# Mutating a nanobody against the IS66 accessory protein TnpB

The target is the IS66 family insertion sequence element accessory protein TnpB from uncultured *Sutterella* sp.

Target sequence: MKFPSGNRRITLVVSPVDLRSGYRSLSAIARAALDIDVESGKEIVVFISRRRTCCKVIWCDERGSATLIRGLHVGRFESFLARAEGPSTKHFTAADLEKFLDGDPIYVKRSGLLS

Starting nanobody, numbered sequentially along the chain: QVQLVESGGGLVQPGGSLRLSCAASGFTLSNYVMNWYRQVPGQGLEWVTSIKTRGRTRYADSVKGRFTVSRDNPKSTVSLQMNSLKPEDTGVYYCMALSVFNLNDYHWGQGTQVTVSS

Predicted structure:
């Protein structure tokens, strides 16, 4: 899926979030947990549901705030390993985000890591 | 059962001071990052300050040097000392708690009004 990332830094929050939360609460979580200022217009933050069937992408420009809600018809968004302490994050390139939003793998899975 | 209650708002002249309090109940405050936000008339919600579980503080540039956040975990309170208040500080101030263990575990207070008017 093409996404208008521009020059923004893209961060995936690996720790799952209840996506009934709207832009206000999600942007506050990004600030409080990650020190990310979505309102700066320089940041894109991606949140994922526990089942990884839905994600929300939040960002801001000079005209306002925006939220993309993306659900997959089949399959799940790629999972990443969480850190032992604190909320886990992953940096995405613009190309990574576009693959992720289609439910495509960004990285090749290593055989034998999953049982 | 979880509740955050802000207090200490009011009307004050420019250059004055107010101390806001946020009283928490129903959870262990020490496990939460505590935050202050404000809603300024005609604008979106604005982050003001955060105080981490271990006490490190962060401030918005617009309030740095004038506002001081503190926490008293045994009393389950967070305070915001606001000095040298300006008309642009007018708004509804909200306390927000975020668990360090679970991003779904966050709570908003109902807000307290601060009005800075000459």
């Amino acid at each position: 899926m093409k996404f208008p990332s521009g020059n923004r830094r893209i961060t995936l929050v690996v720790s799952p979030v209840d996506l009934r939360s709207g832009y206000r609460s999600l942007s506050a979580i990004a600030r409080a947990a990650l020190d990310i200022d979505v309102e700066s217009g320089k940041e894109i933050v991606v949140f994922i549901s526990r089942r990884r069937t839905c994600c929300k992408v939040i960002w801001c420009d000079e005209r306002g705030s925006a939220t993309l809600i993306r659900g997959l018809h089949v399959g799940r968004f790629e999972s990443f390993l969480a850190r032992a302490e604190g909320p886990s994050t992953k940096h995405f390139t613009a190309a990574d985000l576009e693959k992720f939003l289609d439910g495509d793998p960004i990285y090749v899975k290593r055989s034998g890591l999953l049982s | 059962q979880v509740q955050l209650v802000e207090s200490g708002g009011g009307l004050v002249q420019p250059g004055g001071s107010l101390r806001l309090s946020c009283a928490a109940s129903g959870f262990t405050l020490s496990n939460y990052v505590m935050n202050w936000y404000r809603q300024v008339p005609g604008q979106g919600l604005e982050w003001v300050t955060s105080i981490k579980t271990r006490g490190r503080t962060r401030y918005a540039d617009s309030v740095k040097g004038r506002f001081t956040v503190s926490r008293d975990n045994p009393k389950s309170t967070v305070s915001l000392q606001m000095n040298s208040l300006k008309p642009e500080d007018t708004g509804v101030y909200y306390c927000m708690a975020l668990s360090v263990f679970n991003l779904n575990d966050y709570h908003w207070g109902q807000g307290t009004q601060v009005t800075v008017s000459s």

All structures and binding outcomes here are computational predictions, and none has been measured.

## Round 1: lysine in place of Tyr106

Under this mutation, the predicted interface becomes weaker, so the starting design remains the running best. In the binder's CDR3 loop, Tyr106 hydrogen-bonds to target Ser21 and rests against Ser25 and Ile29. Lysine keeps only Ile29, and its charge may suit this uncharged patch poorly.

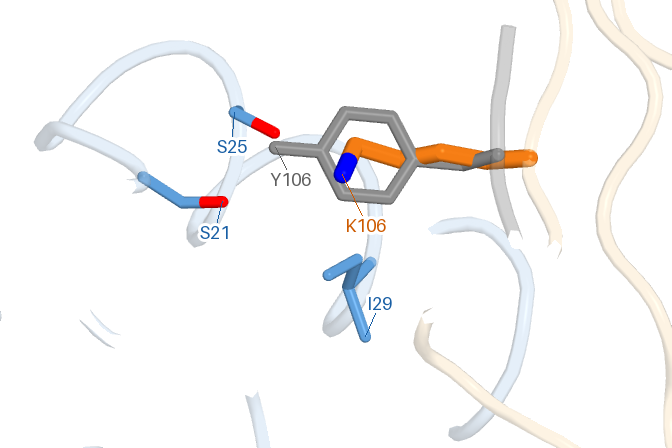
Lysine (orange) in place of binder Tyr106 (gray), with target Ser21, Ser25 and Ile29 (blue). Each close-up shows one of several predicted models, with close polar atoms joined by dashes; the description keeps to bonds found in a majority of the models.

## Round 2: proline in place of Leu98

In the proline variant, predicted recognition is far poorer. CDR3's Leu98 covers the target's helical Ile29, Ala32 and Ala33, whereas the variant cannot be placed reliably. Proline restricts the backbone and may distort the loop.

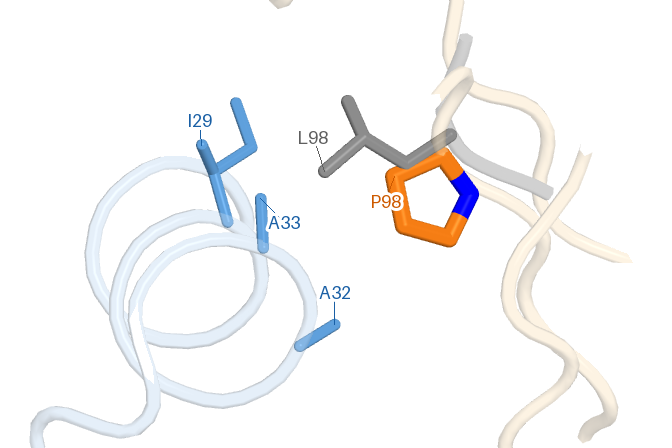
Proline at binder position 98, with target Ile29, Ala32 and Ala33.

## Round 3: tyrosine in place of Leu103, arginine in place of Asn104, methionine in place of Tyr106

With these CDR3 mutations, the binder is predicted to grip about the same. Tyr103 keeps target Val17 and Ile29, trading Pro87 for Val13, Ser15 and Ala33. Arg104 loses the hydrogen bond to target Asp18's backbone and approaches the like-charged target Arg50, while Met106 loses the Ser21 bond. Gains and losses may cancel.

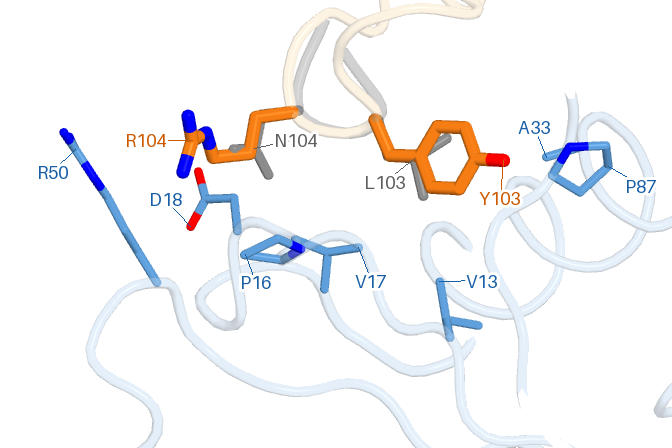
Tyr103 and Arg104 on the binder, with target Val13, Val17, Asp18 and Arg50.

## Round 4: methionine in place of Lys52, tyrosine in place of Asn104

Under this pair, the modelled interface becomes neither stronger nor weaker. In CDR2, Met52 gives up lysine's salt bridge to target Asp35 and hydrogen bond to Ala32's backbone. Possibly compensating, binder Arg58 bonds to the backbone of target Arg31 and Ala32. Tyr104 swaps the Asp18 hydrogen bond for one to target Arg50.

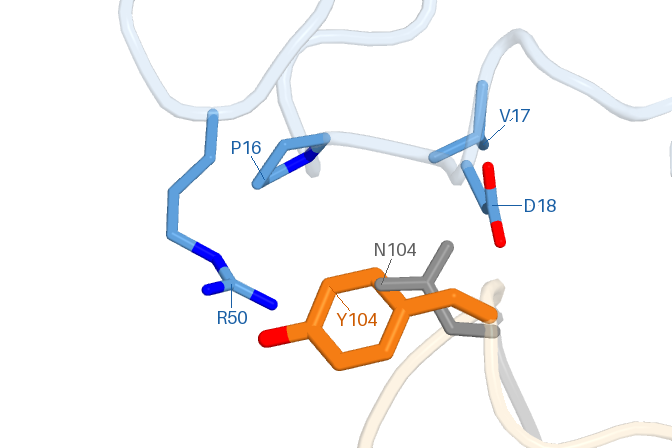
Tyrosine at binder position 104, with target Val17, Asp18 and Arg50.

## Round 5: leucine in place of Val100, isoleucine in place of Leu103

In this variant, predicted recognition is better, and it becomes the running best. The contacts do not explain why. Val100 only grazes target Gly86, Leu100 finds no lasting partner, and Ile103 keeps leucine's contacts with target Val17, Ile29 and Pro87. Binder Lys52 and Arg56 even lose their salt bridges to Asp35.

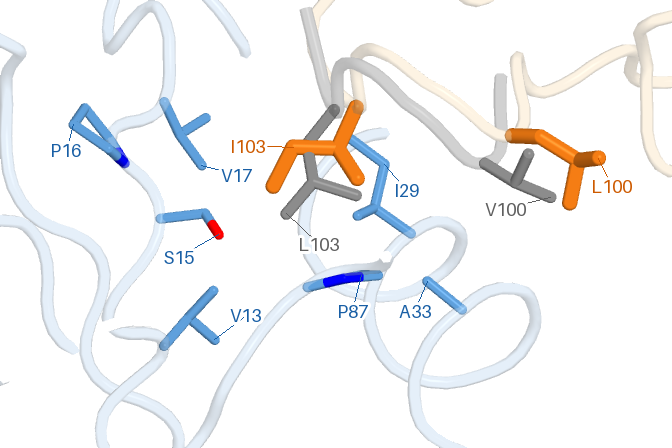
Leu100 and Ile103 on the binder, with target Val17, Ile29, Ala33 and Pro87.

## Round 6: leucine in place of Tyr106

With leucine here, the binder is expected to grip far worse. It keeps target Ile29 but loses Ser21 and Ser25, and the binder's framework Trp108 loses its own hydrogen bond to Ser25. The branched side chain may fit badly enough to disturb its neighbour.

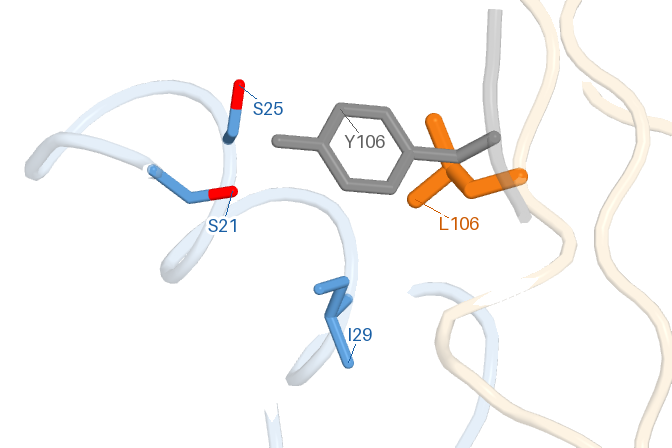
Leucine at binder position 106, with target Ser21, Ser25 and Ile29.

## Round 7: tyrosine in place of Lys52, leucine in place of Ile103

Under these mutations, the predicted interface becomes stronger, and both carry forward. Lys52 only brushes target Ala32 in the running best, whereas Tyr52 hydrogen-bonds to its backbone. Leu103 keeps the same partners, and binder Leu100 now reaches target Ala33. This round alone cannot apportion the credit.

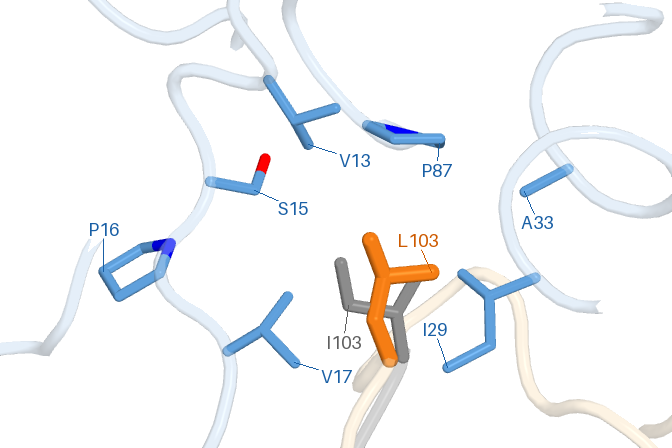
Leucine restored at binder position 103, with target Val17, Ile29 and Pro87.

## Round 8: phenylalanine in place of Met96

In the phenylalanine variant, predicted recognition is better, giving a new running best. Both CDR3 side chains lie against target Ala28, so no new partner explains the gain. A rigid, nonpolar ring may fill the space over this small helical residue more snugly.

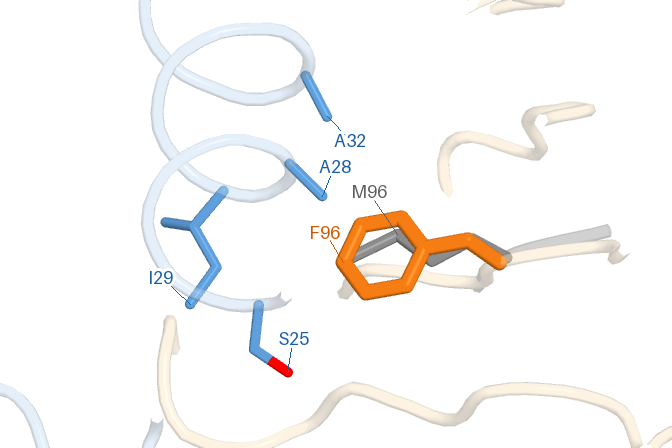
Phenylalanine at binder position 96, with target Ser25, Ala28, Ile29 and Ala32.

## Round 9: isoleucine in place of Leu103

With isoleucine, the modelled grip is about the same, so leucine stays. Both isomers touch target Val17 and Ile29. Their equivalence here suggests that the earlier gains owe more to binder positions 100 and 52 than to 103.

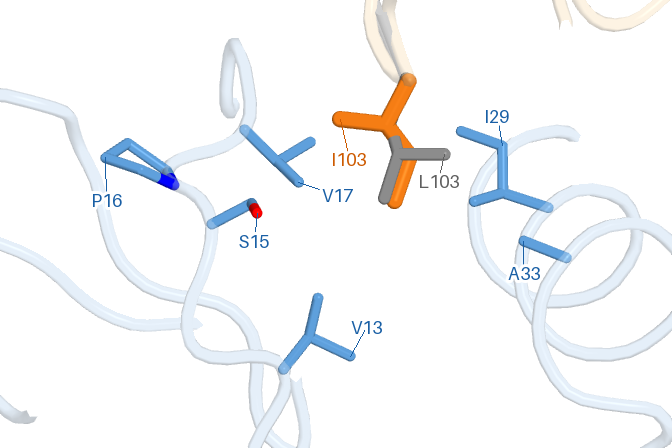
Isoleucine at binder position 103, with target Val17, Ile29 and Ala33.

## Round 10: histidine in place of Phe96, isoleucine in place of Leu100

Under this pair, the predicted interface becomes much weaker. His96 still meets target Ala28 but brings polar nitrogens to a nonpolar surface, while Ile100 loses leucine's contact with target Ala33. Either could be responsible.

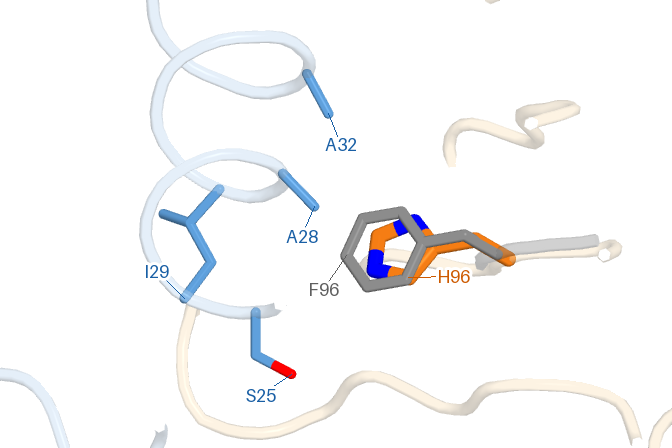
Histidine at binder position 96, with target Ala28, Ile29 and Ala32.

## Round 11: threonine in place of Asn104, arginine in place of Tyr106

In this variant, predicted recognition is far poorer, and no trustworthy binding arrangement emerges. The replaced residues hydrogen-bond to target Asp18 and Ser21, respectively. Arginine may repeat lysine's difficulty at 106, though threonine could contribute.

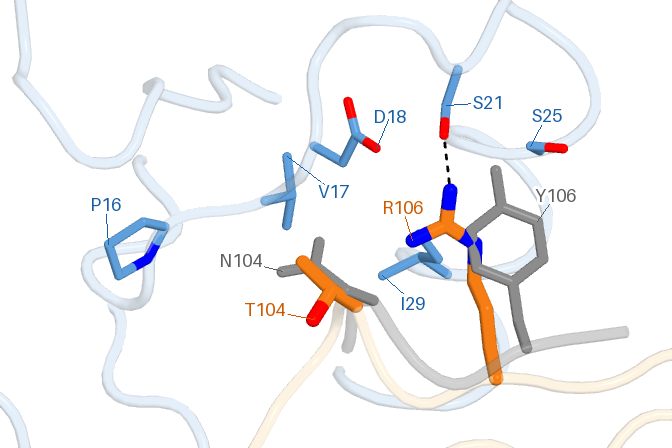
Thr104 and Arg106 on the binder, with target Asp18, Ser21, Ser25 and Ile29.

## Round 12: phenylalanine in place of Tyr52, lysine in place of Arg58

With these CDR2 mutations, the expected grip is about the same, and neither is kept. Tyr52 now only skims target Arg31 and Ala32, so its hydroxyl probably matters little. Lys58 preserves the salt bridge that arginine makes with target Asp35.

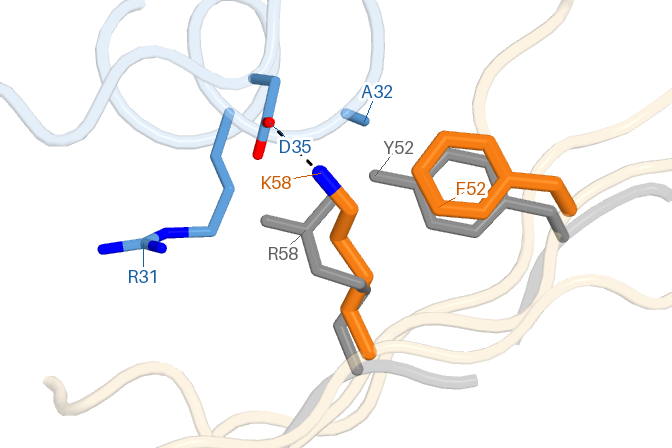
Phe52 and Lys58 on the binder, with target Arg31, Ala32 and Asp35.

## Round 13: leucine in place of Tyr52, asparagine in place of Tyr106

Under these mutations, the computed interface becomes neither stronger nor weaker. Leu52 has no persistent partner, and Asn106 loses target Ser21 and only grazes Ser25 and Ile29. Binder Leu100 gains target Pro87. Lost contacts alone therefore seem insufficient to explain the earlier setbacks at 106.

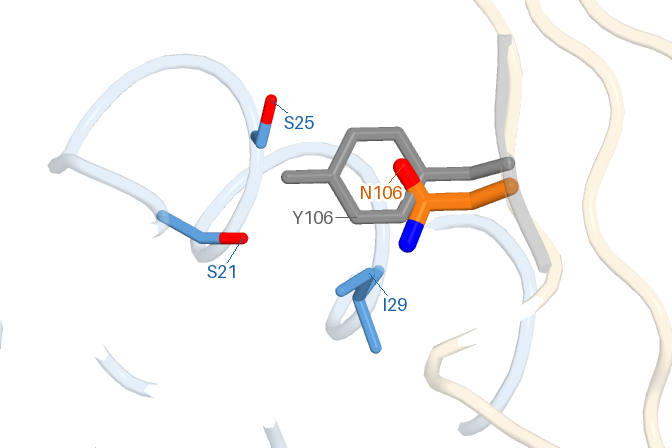
Asparagine at binder position 106, with target Ser21, Ser25 and Ile29.

## Round 14: asparagine in place of Tyr52, lysine in place of Arg58, arginine in place of Phe101

In this variant, predicted recognition is better, and it becomes the running best. Lys58 keeps the salt bridge to target Asp35, while neither Asn52 nor CDR3's Arg101 touches the target consistently. Binder Phe96 gains target Ile29, hinting at an indirect adjustment that cannot be assigned to one mutation.

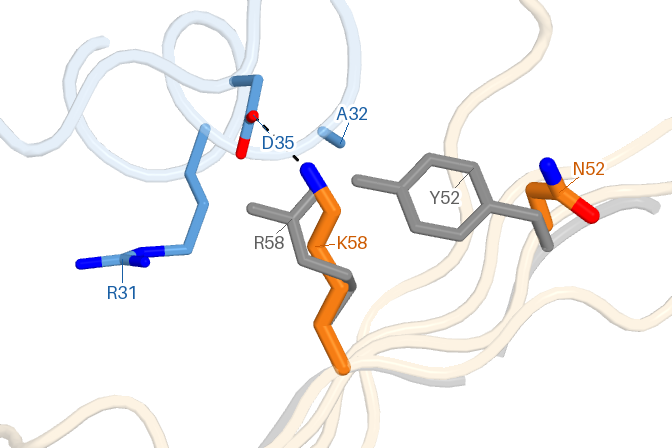
Asn52 and Lys58 on the binder, with target Arg31, Ala32 and Asp35.

## Round 15: glycine in place of Leu103, serine in place of Asn104

With these smaller residues, the binder is predicted to grip worse. Gly103 loses target Pro87 and scarcely reaches Val17 and Ile29. Ser104 keeps the hydrogen bond to Asp18's backbone but loses Val17. Uncovering this hydrophobic patch is a plausible cost.

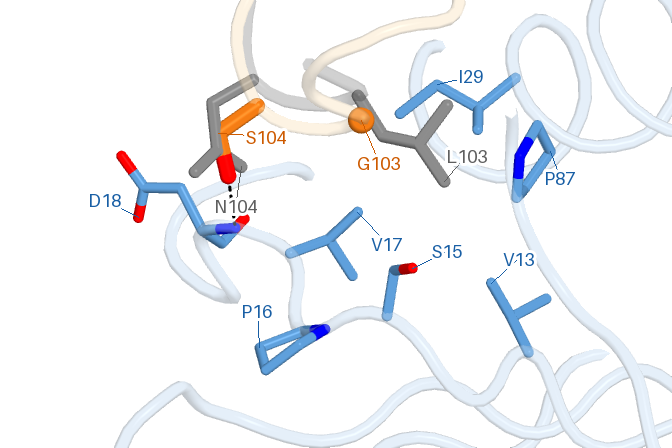
Gly103 and Ser104 on the binder, with target Val17, Asp18, Ile29 and Pro87.

## Round 16: tyrosine in place of Phe96, alanine in place of Leu98, phenylalanine in place of Leu100

Under these mutations, the predicted interface becomes much weaker. Tyr96 keeps target Ala28 but loses Ile29, Ala98 retains only a faint touch on Ala32, and Phe100 still meets Ala33. As with histidine, polarity at 96 is a suspect, but it is not tested alone.

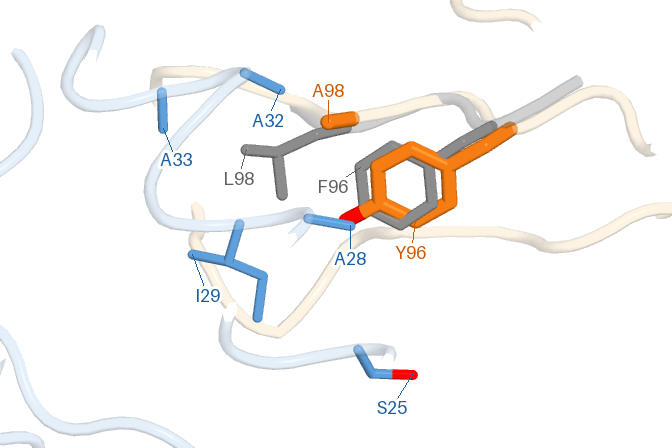
Tyr96 and Ala98 on the binder, with target Ala28, Ile29, Ala32 and Ala33.

## Round 17: glycine in place of Leu98, phenylalanine in place of Tyr106

In this variant, predicted recognition is intact but no better, so the running best stands. Gly98 gives up nearly all of leucine's contacts, while binder Phe96 extends to target Ala32, perhaps compensating. Phe106 keeps target Ser25 and Ile29 without the Ser21 hydrogen bond.

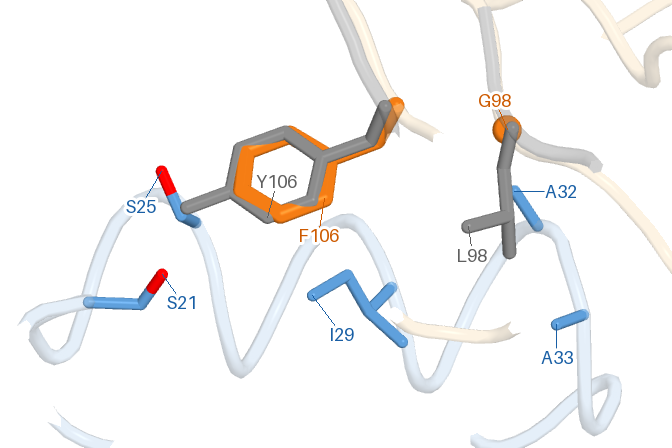
Gly98 and Phe106 on the binder, with target Ser21, Ser25, Ile29 and Ala32.

## The overall best design

The best design comes from round 14, differing from the start by Asn52, Lys58, Phe96, Leu100 and Arg101. It is predicted to bind far better, with a confidently modelled interface.

Final sequence: QVQLVESGGGLVQPGGSLRLSCAASGFTLSNYVMNWYRQVPGQGLEWVTSINTRGRTKYADSVKGRFTVSRDNPKSTVSLQMNSLKPEDTGVYYCFALSLRNLNDYHWGQGTQVTVSS

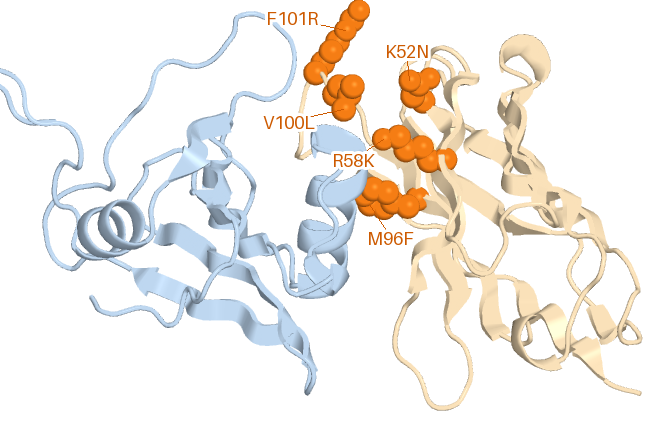
The final complex, with the target pale blue, the binder pale orange and the mutated side chains as orange spheres.

## What this target wants from a binder

The predictions favor nonpolar cover for the target's helical Ala28, Ile29, Ala32 and Ala33, supplied by binder Phe96, Leu98 and Leu100. Phe96 is the only improvement shown in isolation. Beside target Val17, binder position 103 suits leucine or isoleucine. Unchanged binder Val33, Tyr37, Leu45, Trp47 and Trp108 also lie against the helical surface.

Around this core, the best model pairs binder Lys58 with target Asp35, Asn104 with Asp18's backbone, and Tyr106 with Ser21. These hydrogen bonds appear dispensable in some combinations, and position 52 accepts varied side chains.

The predictions argue against proline at binder position 98 and against lysine or leucine at 106. From combined mutations only, they also caution against arginine at 106, polar rings at 96, and shrinking 103 and 104 together.